Nanobody design against Synaptojanin-2-binding protein

A histidine stood out at this site on Synaptojanin-2-binding protein, sitting on a helix alongside nonpolar side chains and near a strand with exposed backbone. The structures and outcomes described here were all computed, and none was measured.

Target sequence: MNGDVRYLSEEVEIQLKRGPTGLGFNIVGGIDQLYISKDAAIIVTKIKPDGAAHTDGRLQEGDKILKINEHDLRNITHQQAVELFRNAGDDVTLTILQQVGVVSGCK

Starting nanobody: EVQLVESGGGLVQAGGSLRLFCAASGFTDSDDATAWLRQAPGKRREWVALIFSSGRTRYADSVKDRFTISRDNAKNTVSLQMNSLKPEDTAIYFCARPDEEFEILWGQGTQVTVSS

Here is the predicted structure of the unmutated complex.
Amino acid sequence: MNGDVRYLSEEVEIQLKRGPTGLGFNIVGGIDQLYISKDAAIIVTKIKPDGAAHTDGRLQEGDKILKINEHDLRNITHQQAVELFRNAGDDVTLTILQQVGVVSGCK
Amino acid sequence: EVQLVESGGGLVQAGGSLRLFCAASGFTDSDDATAWLRQAPGKRREWVALIFSSGRTRYADSVKDRFTISRDNAKNTVSLQMNSLKPEDTAIYFCARPDEEFEILWGQGTQVTVSS
């Protein structure tokens, strides 16, 4: 083993209620725009102060959003993701992938 | 008015260096994440680097250890230092920044050409 660093990731499901400023976060990614990783993931870039996501406290900068409600966000365009977020209603369930630690590639 | 303006592109020989700049103006938010992407001829646009509002950075594997993204709050700019340039780095380089309601604001792009 050459000592490579790996990240531990956990799928987490969170529920948000849409507030006056929307869900309260910004995203990048999609197959047509920003690839942060090889899977063209939708990535959270900012948690807006006093927004729904901030108040909930679980969503973090850098999280990958895998699903909104029952819709998969993998392998879609940024515009398609935006439409799904806009059309998700007021009670929104996000399935996210969070980095929860760092593990050396060699034990 | 809200805009991003890239600068610093040009023609450079392989092995050389360039520094690109992304100047933001008209934003009421001070420092959301900023990304650099590039599009080479005949290829789809690909991510190069990202600096989060926290200052954390991430890089595409193809540019890791050669490129450095940084933020200069005094100049209200995000820059991309590109070292050890290769012909395959030839592309139009764009900066991009999230805005309200999941929108992405893009610059017009700056051409980088690396000759052998």
């Amino acid at each position: 083993m050459n000592g490579d660093v790996r990240y531990l990731s956990e799928e987490v499901e969170i529920q948000l209620k849409r507030g006056p400023t929307g869900l309260g976060f910004n995203i990048v990614g999609g197959i047509d725009q920003l690839y942060i990783s090889k899977d063209a993931a939708i990535i959270v870039t900012k948690i807006k102060p006093d927004g729904a996501a901030h108040t909930d406290g679980r969503l973090q900068e850098g999280d990958k959003i895998l699903k909104i409600n029952e819709h998969d966000l993998r392998n879609i365009t940024h515009q398609q993701a935006v439409e799904l977020f806009r059309n998700a209603g007021d009670d929104v369930t996000l399935t996210i992938l969070q980095q929860v630690g760092v593990v050396s590639g060699c034990k | 008015e809200v805009q991003l303006v890239e600068s610093g592109g040009g023609l450079v020989q392989a092995g050389g260096s360039l520094r690109l700049f992304c100047a933001a103006s008209g934003f009421t938010d001070s420092d959301d994440a900023t990304a650099w992407l590039r599009q080479a001829p005949g290829k789809r646009r690909e991510w190069v680097a990202l600096i989060f509002s926290s200052g954390r950075t991430r890089y595409a594997d193809s540019v890791k250890d050669r490129f450095t993204i940084s933020r200069d709050n005094a100049k209200n700019t995000v820059s991309l230092q590109m070292n050890s340039l290769k012909p395959e780095d030839t592309a139009i380089y764009f900066c991009a920044r999230p805005d309200e309601e999941f929108e992405i604001l893009w610059g017009q792009g700056t051409q980088v050409t690396v000759s052998s």

Numbering runs sequentially along each chain, not by an antibody scheme. At the start, the binder's CDR3 set Phe102 against target Phe25, Ile27, Val82 and Phe85, with its backbone hydrogen-bonded to that histidine, His78. CDR2 lay by target Thr45 and Glu61, CDR1 reached target Lys46, and the framework covered target Leu34 to Ile36.

Under the first round's mutations, Asp99 to Thr and Phe102 to Ile in CDR3, predicted affinity for the target went down. The variant could not be placed reliably. Asp99 had only grazed target Asn26, so losing the well-seated Phe102 ring was the likelier cause.

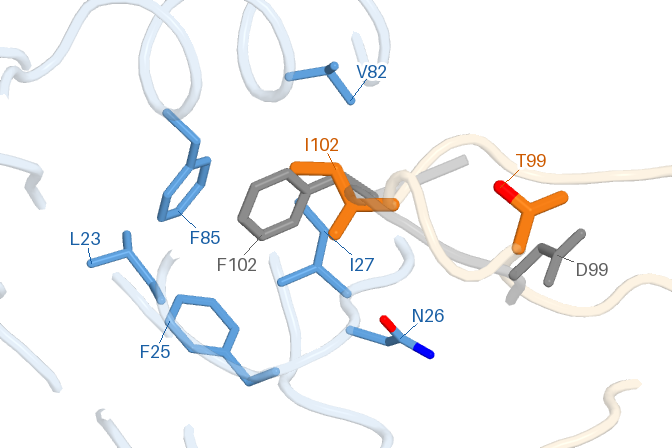
Phe102 to Ile and Asp99 to Thr near target Phe25, Asn26 and Phe85, with old side chains gray, new ones orange and target residues blue. Each close-up shows one of several predicted models, with close polar atoms joined by dashes; the discussion ignores those that don't recur across predictions.

Leu50 to Met and Ser53 to Gly in CDR2, with Pro98 to Asn in CDR3, strengthened predicted binding in round two and were carried forward. Proline had rested on target Asn26, Val28 and Thr45. Asparagine stayed against Asn26 and hydrogen-bonded to target Thr45 and the Ile27 backbone, suiting a polar strand edge. Gly53 kept the bond to target Glu61 and added a backbone bond to Thr45, while Met50 gave up packing on target Ile36. The new hydrogen bonds plausibly explained the gain.

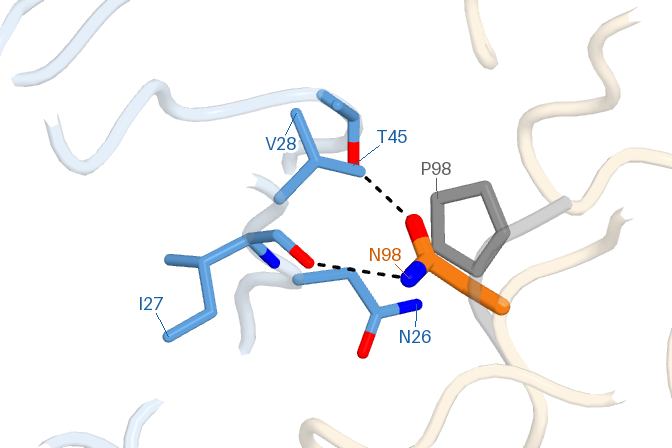
Pro98 to Asn beside target Asn26, Ile27, Val28 and Thr45.

Scoring of Met50 to Leu, Asn98 to Ile and Ile104 to Leu placed round three far below the running best in predicted binding. No dependable pose emerged. Isoleucine could not make the side-chain hydrogen bonds of Asn98, a likely cost, though Ile104's fit against target Val28 and His78 was also at stake.

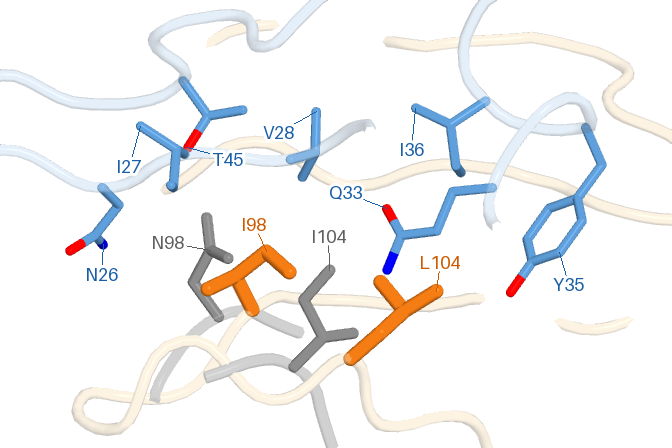
Asn98 to Ile and Ile104 to Leu near target Ile27, Val28 and Thr45.

With Glu101 to Asp and Ile104 to Leu in round four, modelled affinity fell. Position 101 stayed marginal, but Leu104 left target Val28 and His78 for Tyr35 and Ile36. Binder Gly53 and Asn98 lost their bonds to target Thr45, suggesting that a small change in shape had shifted the interface.

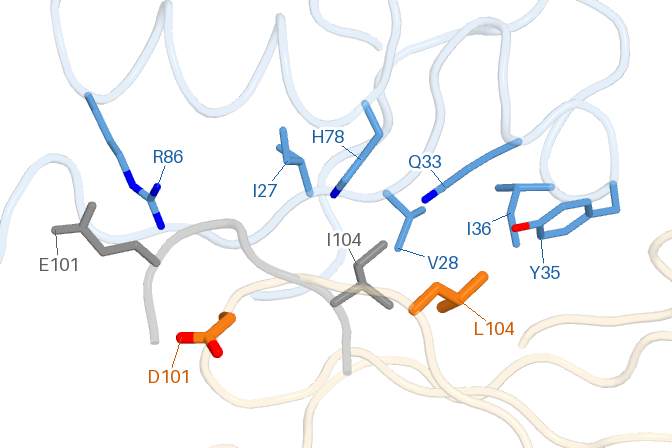
Ile104 to Leu and Glu101 to Asp near target Val28, Tyr35, His78 and Arg86.

Round five's Asp32 to Gly in CDR1 and Glu103 to Asp in CDR3 improved predicted binding, and both were kept. Glycine gave up a salt bridge to target Lys46, while the shorter acid retained the one to target Arg86. Binder Met50 now settled against target Val28, Ile36 and Thr45, so a closer overall fit may have outweighed the lost charge pair.

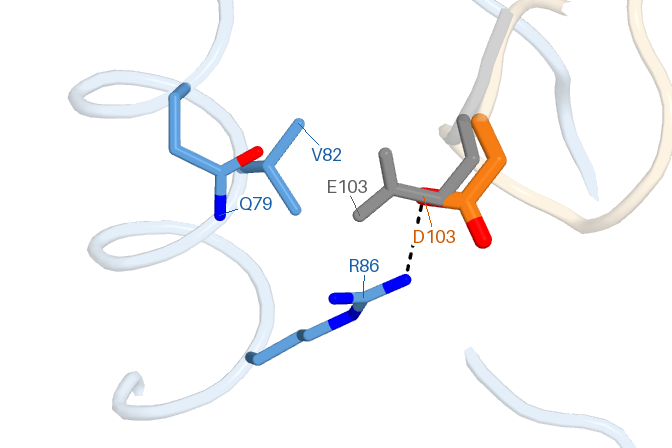
Glu103 to Asp beside target Gln79, Val82 and Arg86.

Scoring of Phe52 to Tyr and Asp103 to Ala put round six far below the running best in expected affinity. The binder's position became uncertain. Alanine removed the charge facing target Arg86, and tyrosine added a hydroxyl to a ring lying against target Thr45 and Glu61. Either could have been responsible.

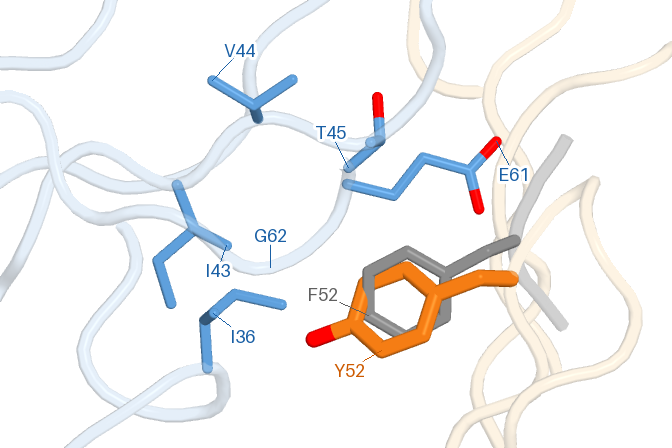
Phe52 to Tyr near target Thr45, Glu61 and Gly62.

Under Asp31 to Ser, Phe52 to Leu and Glu101 to Asp in round seven, predicted affinity dropped steeply. No convincing complex was found. In the running best, Asp31 paired with target Lys46, and Glu101 hydrogen-bonded to the backbone of target Leu23 and Gly24. Serine lacked the charge, aspartate perhaps the reach, and leucine the flat face of Phe52.

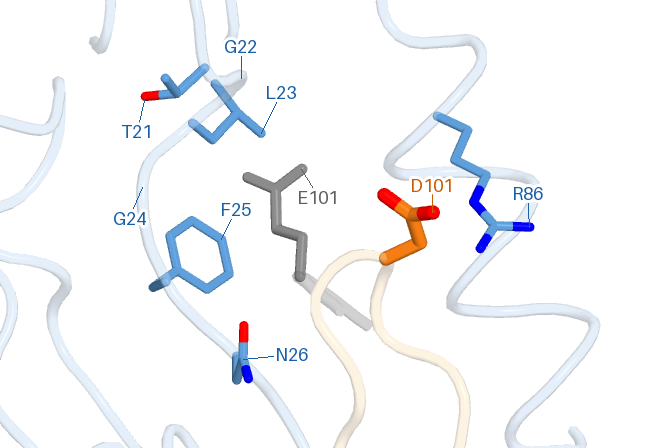
Glu101 to Asp beside target Gly22, Leu23 and Gly24.

In round eight, Gly32 to Leu in CDR1 and Ile104 to Pro in CDR3 greatly weakened modelled binding. The pose was left unresolved. Leucine added bulk near target Lys46, while proline probably constrained the loop where isoleucine had lain against target Val28, Leu34 and His78.

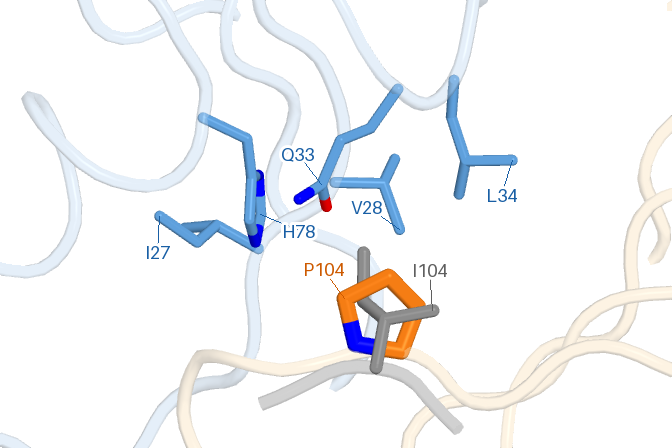
Ile104 to Pro near target Val28, Leu34 and His78.

Scoring of Arg56 to Lys and Arg58 to Asn in CDR2 left round nine far below the running best in predicted binding. No placement was trustworthy. Arg56 had hydrogen-bonded to the backbone of target Glu61, and Arg58 had only brushed target Ile36 and Gly62. These light contacts did not readily explain so large a loss.

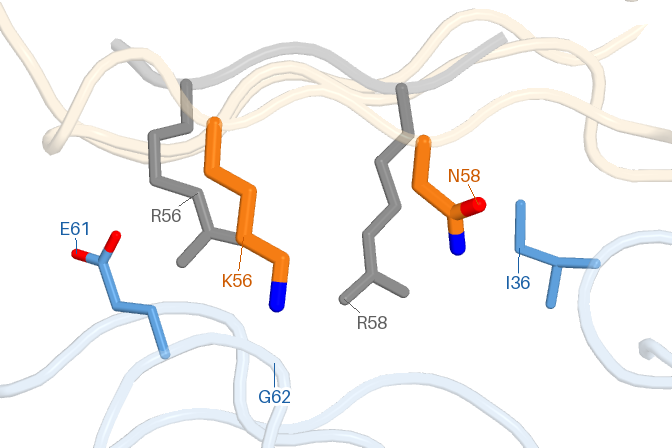
Arg56 to Lys and Arg58 to Asn near target Ile36, Glu61 and Gly62.

With Glu101 to Arg and Ile104 to Arg in round ten, expected affinity fell sharply. The model could not settle on a pose. Target backbone amides at Leu23 and Gly24 would suit an acid better than a cation, and the other arginine brought charge to the largely nonpolar patch around target Val28.

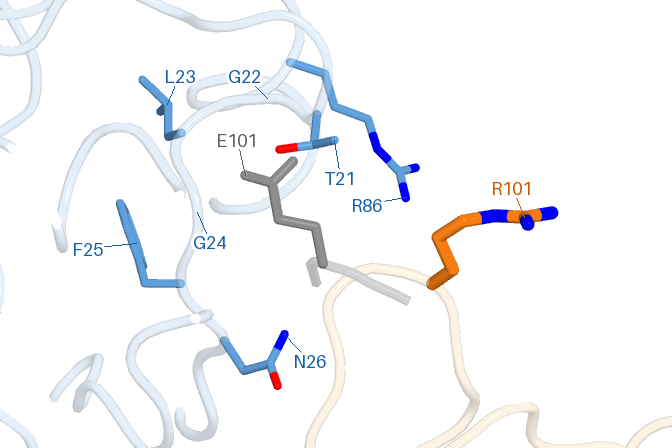
Glu101 to Arg, laid onto the earlier design's pose, beside target Leu23, Gly24 and Arg86.

Round eleven's Phe52 to Tyr and Gly53 to Val in CDR2, with Phe102 to Leu in CDR3, left predicted binding much weaker. Docking was again unreliable. Besides the added hydroxyl, valine may have crowded the backbone approach to target Thr45, and leucine offered less surface to target Phe25 and Phe85.

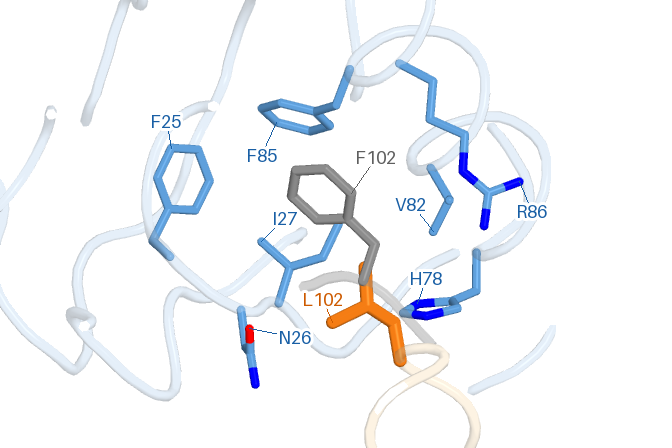
Phe102 to Leu among target Phe25, Ile27, Val82 and Phe85.

Scoring of Met50 to Leu and Asp99 to Tyr placed round twelve above the running best in predicted binding, and both were carried forward. Leucine kept only target Ile36 of methionine's partners, and neither residue at 99 touched the target consistently. The contacts did not explain the gain.

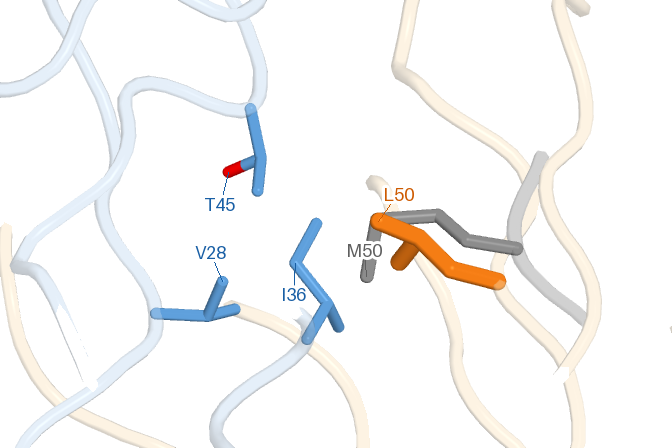
Met50 to Leu near target Val28, Ile36 and Thr45.

Under Leu50 to Ile and Ser54 to Tyr in round thirteen, modelled affinity went down heavily. No credible pose remained. Ser54 had held target Glu61 through both backbone and hydroxyl, an arrangement probably too tight for tyrosine, and isoleucine altered the shape facing target Ile36.

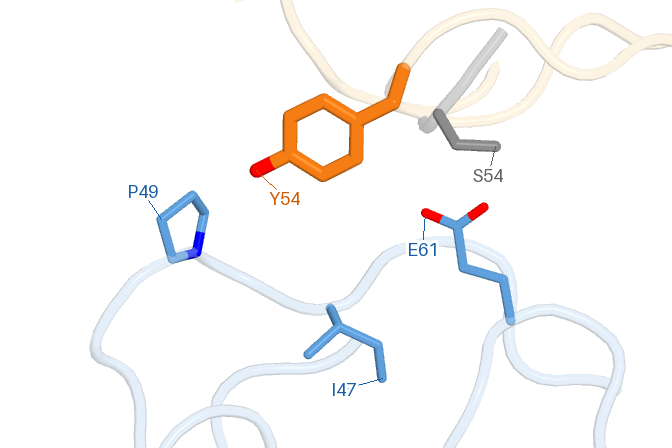
Ser54 to Tyr near target Ile47, Pro49 and Glu61.

Asn98 to Tyr and Glu100 to Ser, both in CDR3, severely weakened predicted binding in round fourteen. The complex was poorly defined. Glu100 had bonded to target Asn26 through its backbone, which serine could also do, so suspicion fell on replacing the compact amide between target Ile27 and Thr45 with a ring.

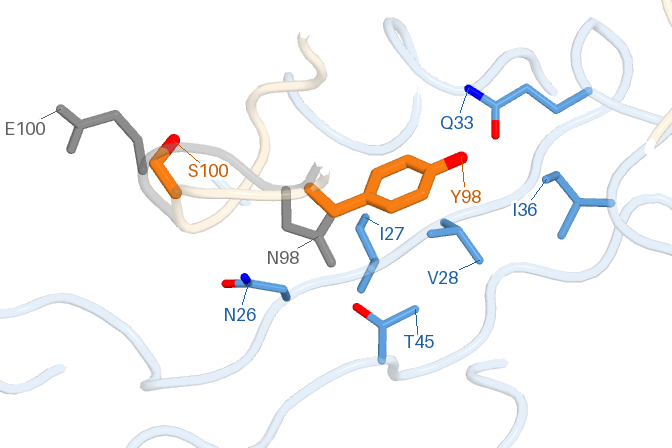
Asn98 to Tyr and Glu100 to Ser near target Asn26, Ile27 and Thr45.

Scoring of Gly32 to Glu, Ala35 to Tyr and Phe52 to Lys set round fifteen far below the running best in expected affinity. The variant had no reliable placement. Glutamate might have complemented target Lys46, but tyrosine added bulk where alanine met target Leu34, and lysine removed the ring covering target Thr45, Glu61 and Gly62.

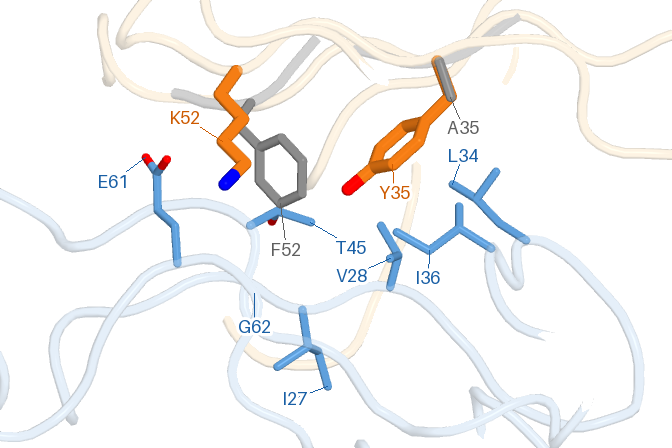
Phe52 to Lys and Ala35 to Tyr, laid onto the earlier design's pose, near target Leu34, Thr45 and Glu61.

With Ala33 to Leu and Phe52 to Leu in round sixteen, predicted affinity declined markedly. Leu33 kept target Thr45 and added Val28, while Leu52 kept target Thr45 and Glu61 but lost Gly62. Such modest changes hardly accounted for the drop, though both residues may have fitted less well around Thr45.

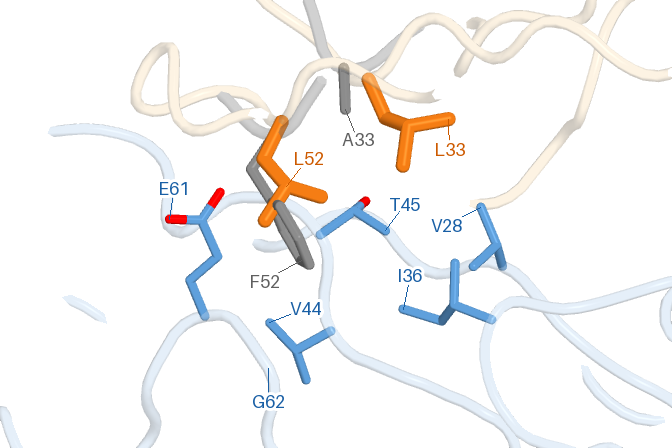
Phe52 to Leu and Ala33 to Leu near target Val28, Thr45 and Glu61.

In round seventeen, Ala35 to Phe, Ser54 to Asn and Phe102 to Tyr, one in each CDR, weakened modelled binding. Phe35 traded target Leu34 for Val28, and Asn54 kept the bonds to target Glu61. Tyr102 held the ring's contacts and also reached target Asn26 and Arg86. However, binder Glu101 lost target Gly22 and Leu23, and binder Asp31 lost target Lys46, which may have outweighed the additions.

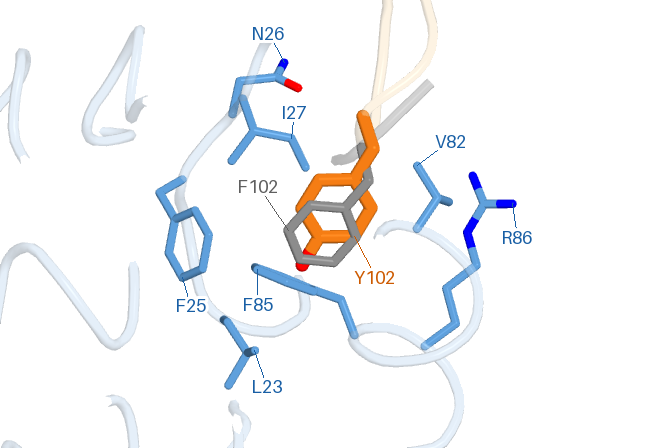
Phe102 to Tyr among target Phe25, Ile27, Phe85 and Arg86.

The best design overall came from round twelve, carrying Asp32 to Gly, Ser53 to Gly, Pro98 to Asn, Asp99 to Tyr and Glu103 to Asp. Its predicted binding was far better than the start's, with moderate confidence in the interface.

Final nanobody: EVQLVESGGGLVQAGGSLRLFCAASGFTDSDGATAWLRQAPGKRREWVALIFGSGRTRYADSVKDRFTISRDNAKNTVSLQMNSLKPEDTAIYFCARNYEEFDILWGQGTQVTVSS

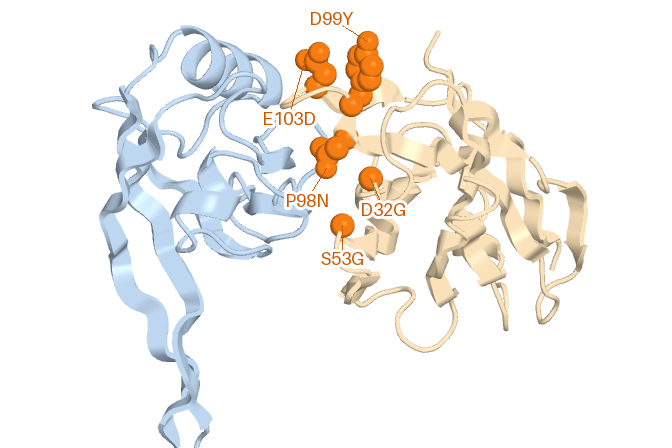
The final complex, with the target pale blue, the binder pale orange and side chains that differ from the start as orange spheres.

No mutation was tested alone, so the lessons rest on patterns. The predictions favored a CDR3 with Glu101 reaching the backbone of target Leu23 and Gly24, Phe102 between the target's strand and helix, an acid at 103 facing target Arg86, and Ile104 against target Val28 and His78. Around target Thr45 and Glu61, they favored a compact amide at binder 98, phenylalanine at 52, glycine at 53, serine at 54 and arginine at 56. Acids at binder 29 and 31 met target Lys46, while Leu37, Trp47 and Leu50 covered target Leu34 and Ile36. Every variant that replaced binder Phe52, Glu101, Phe102 or Ile104 was predicted to bind less well, as was every one that put a large side chain at binder 33, 35, 53, 54 or 98, making these the changes to avoid.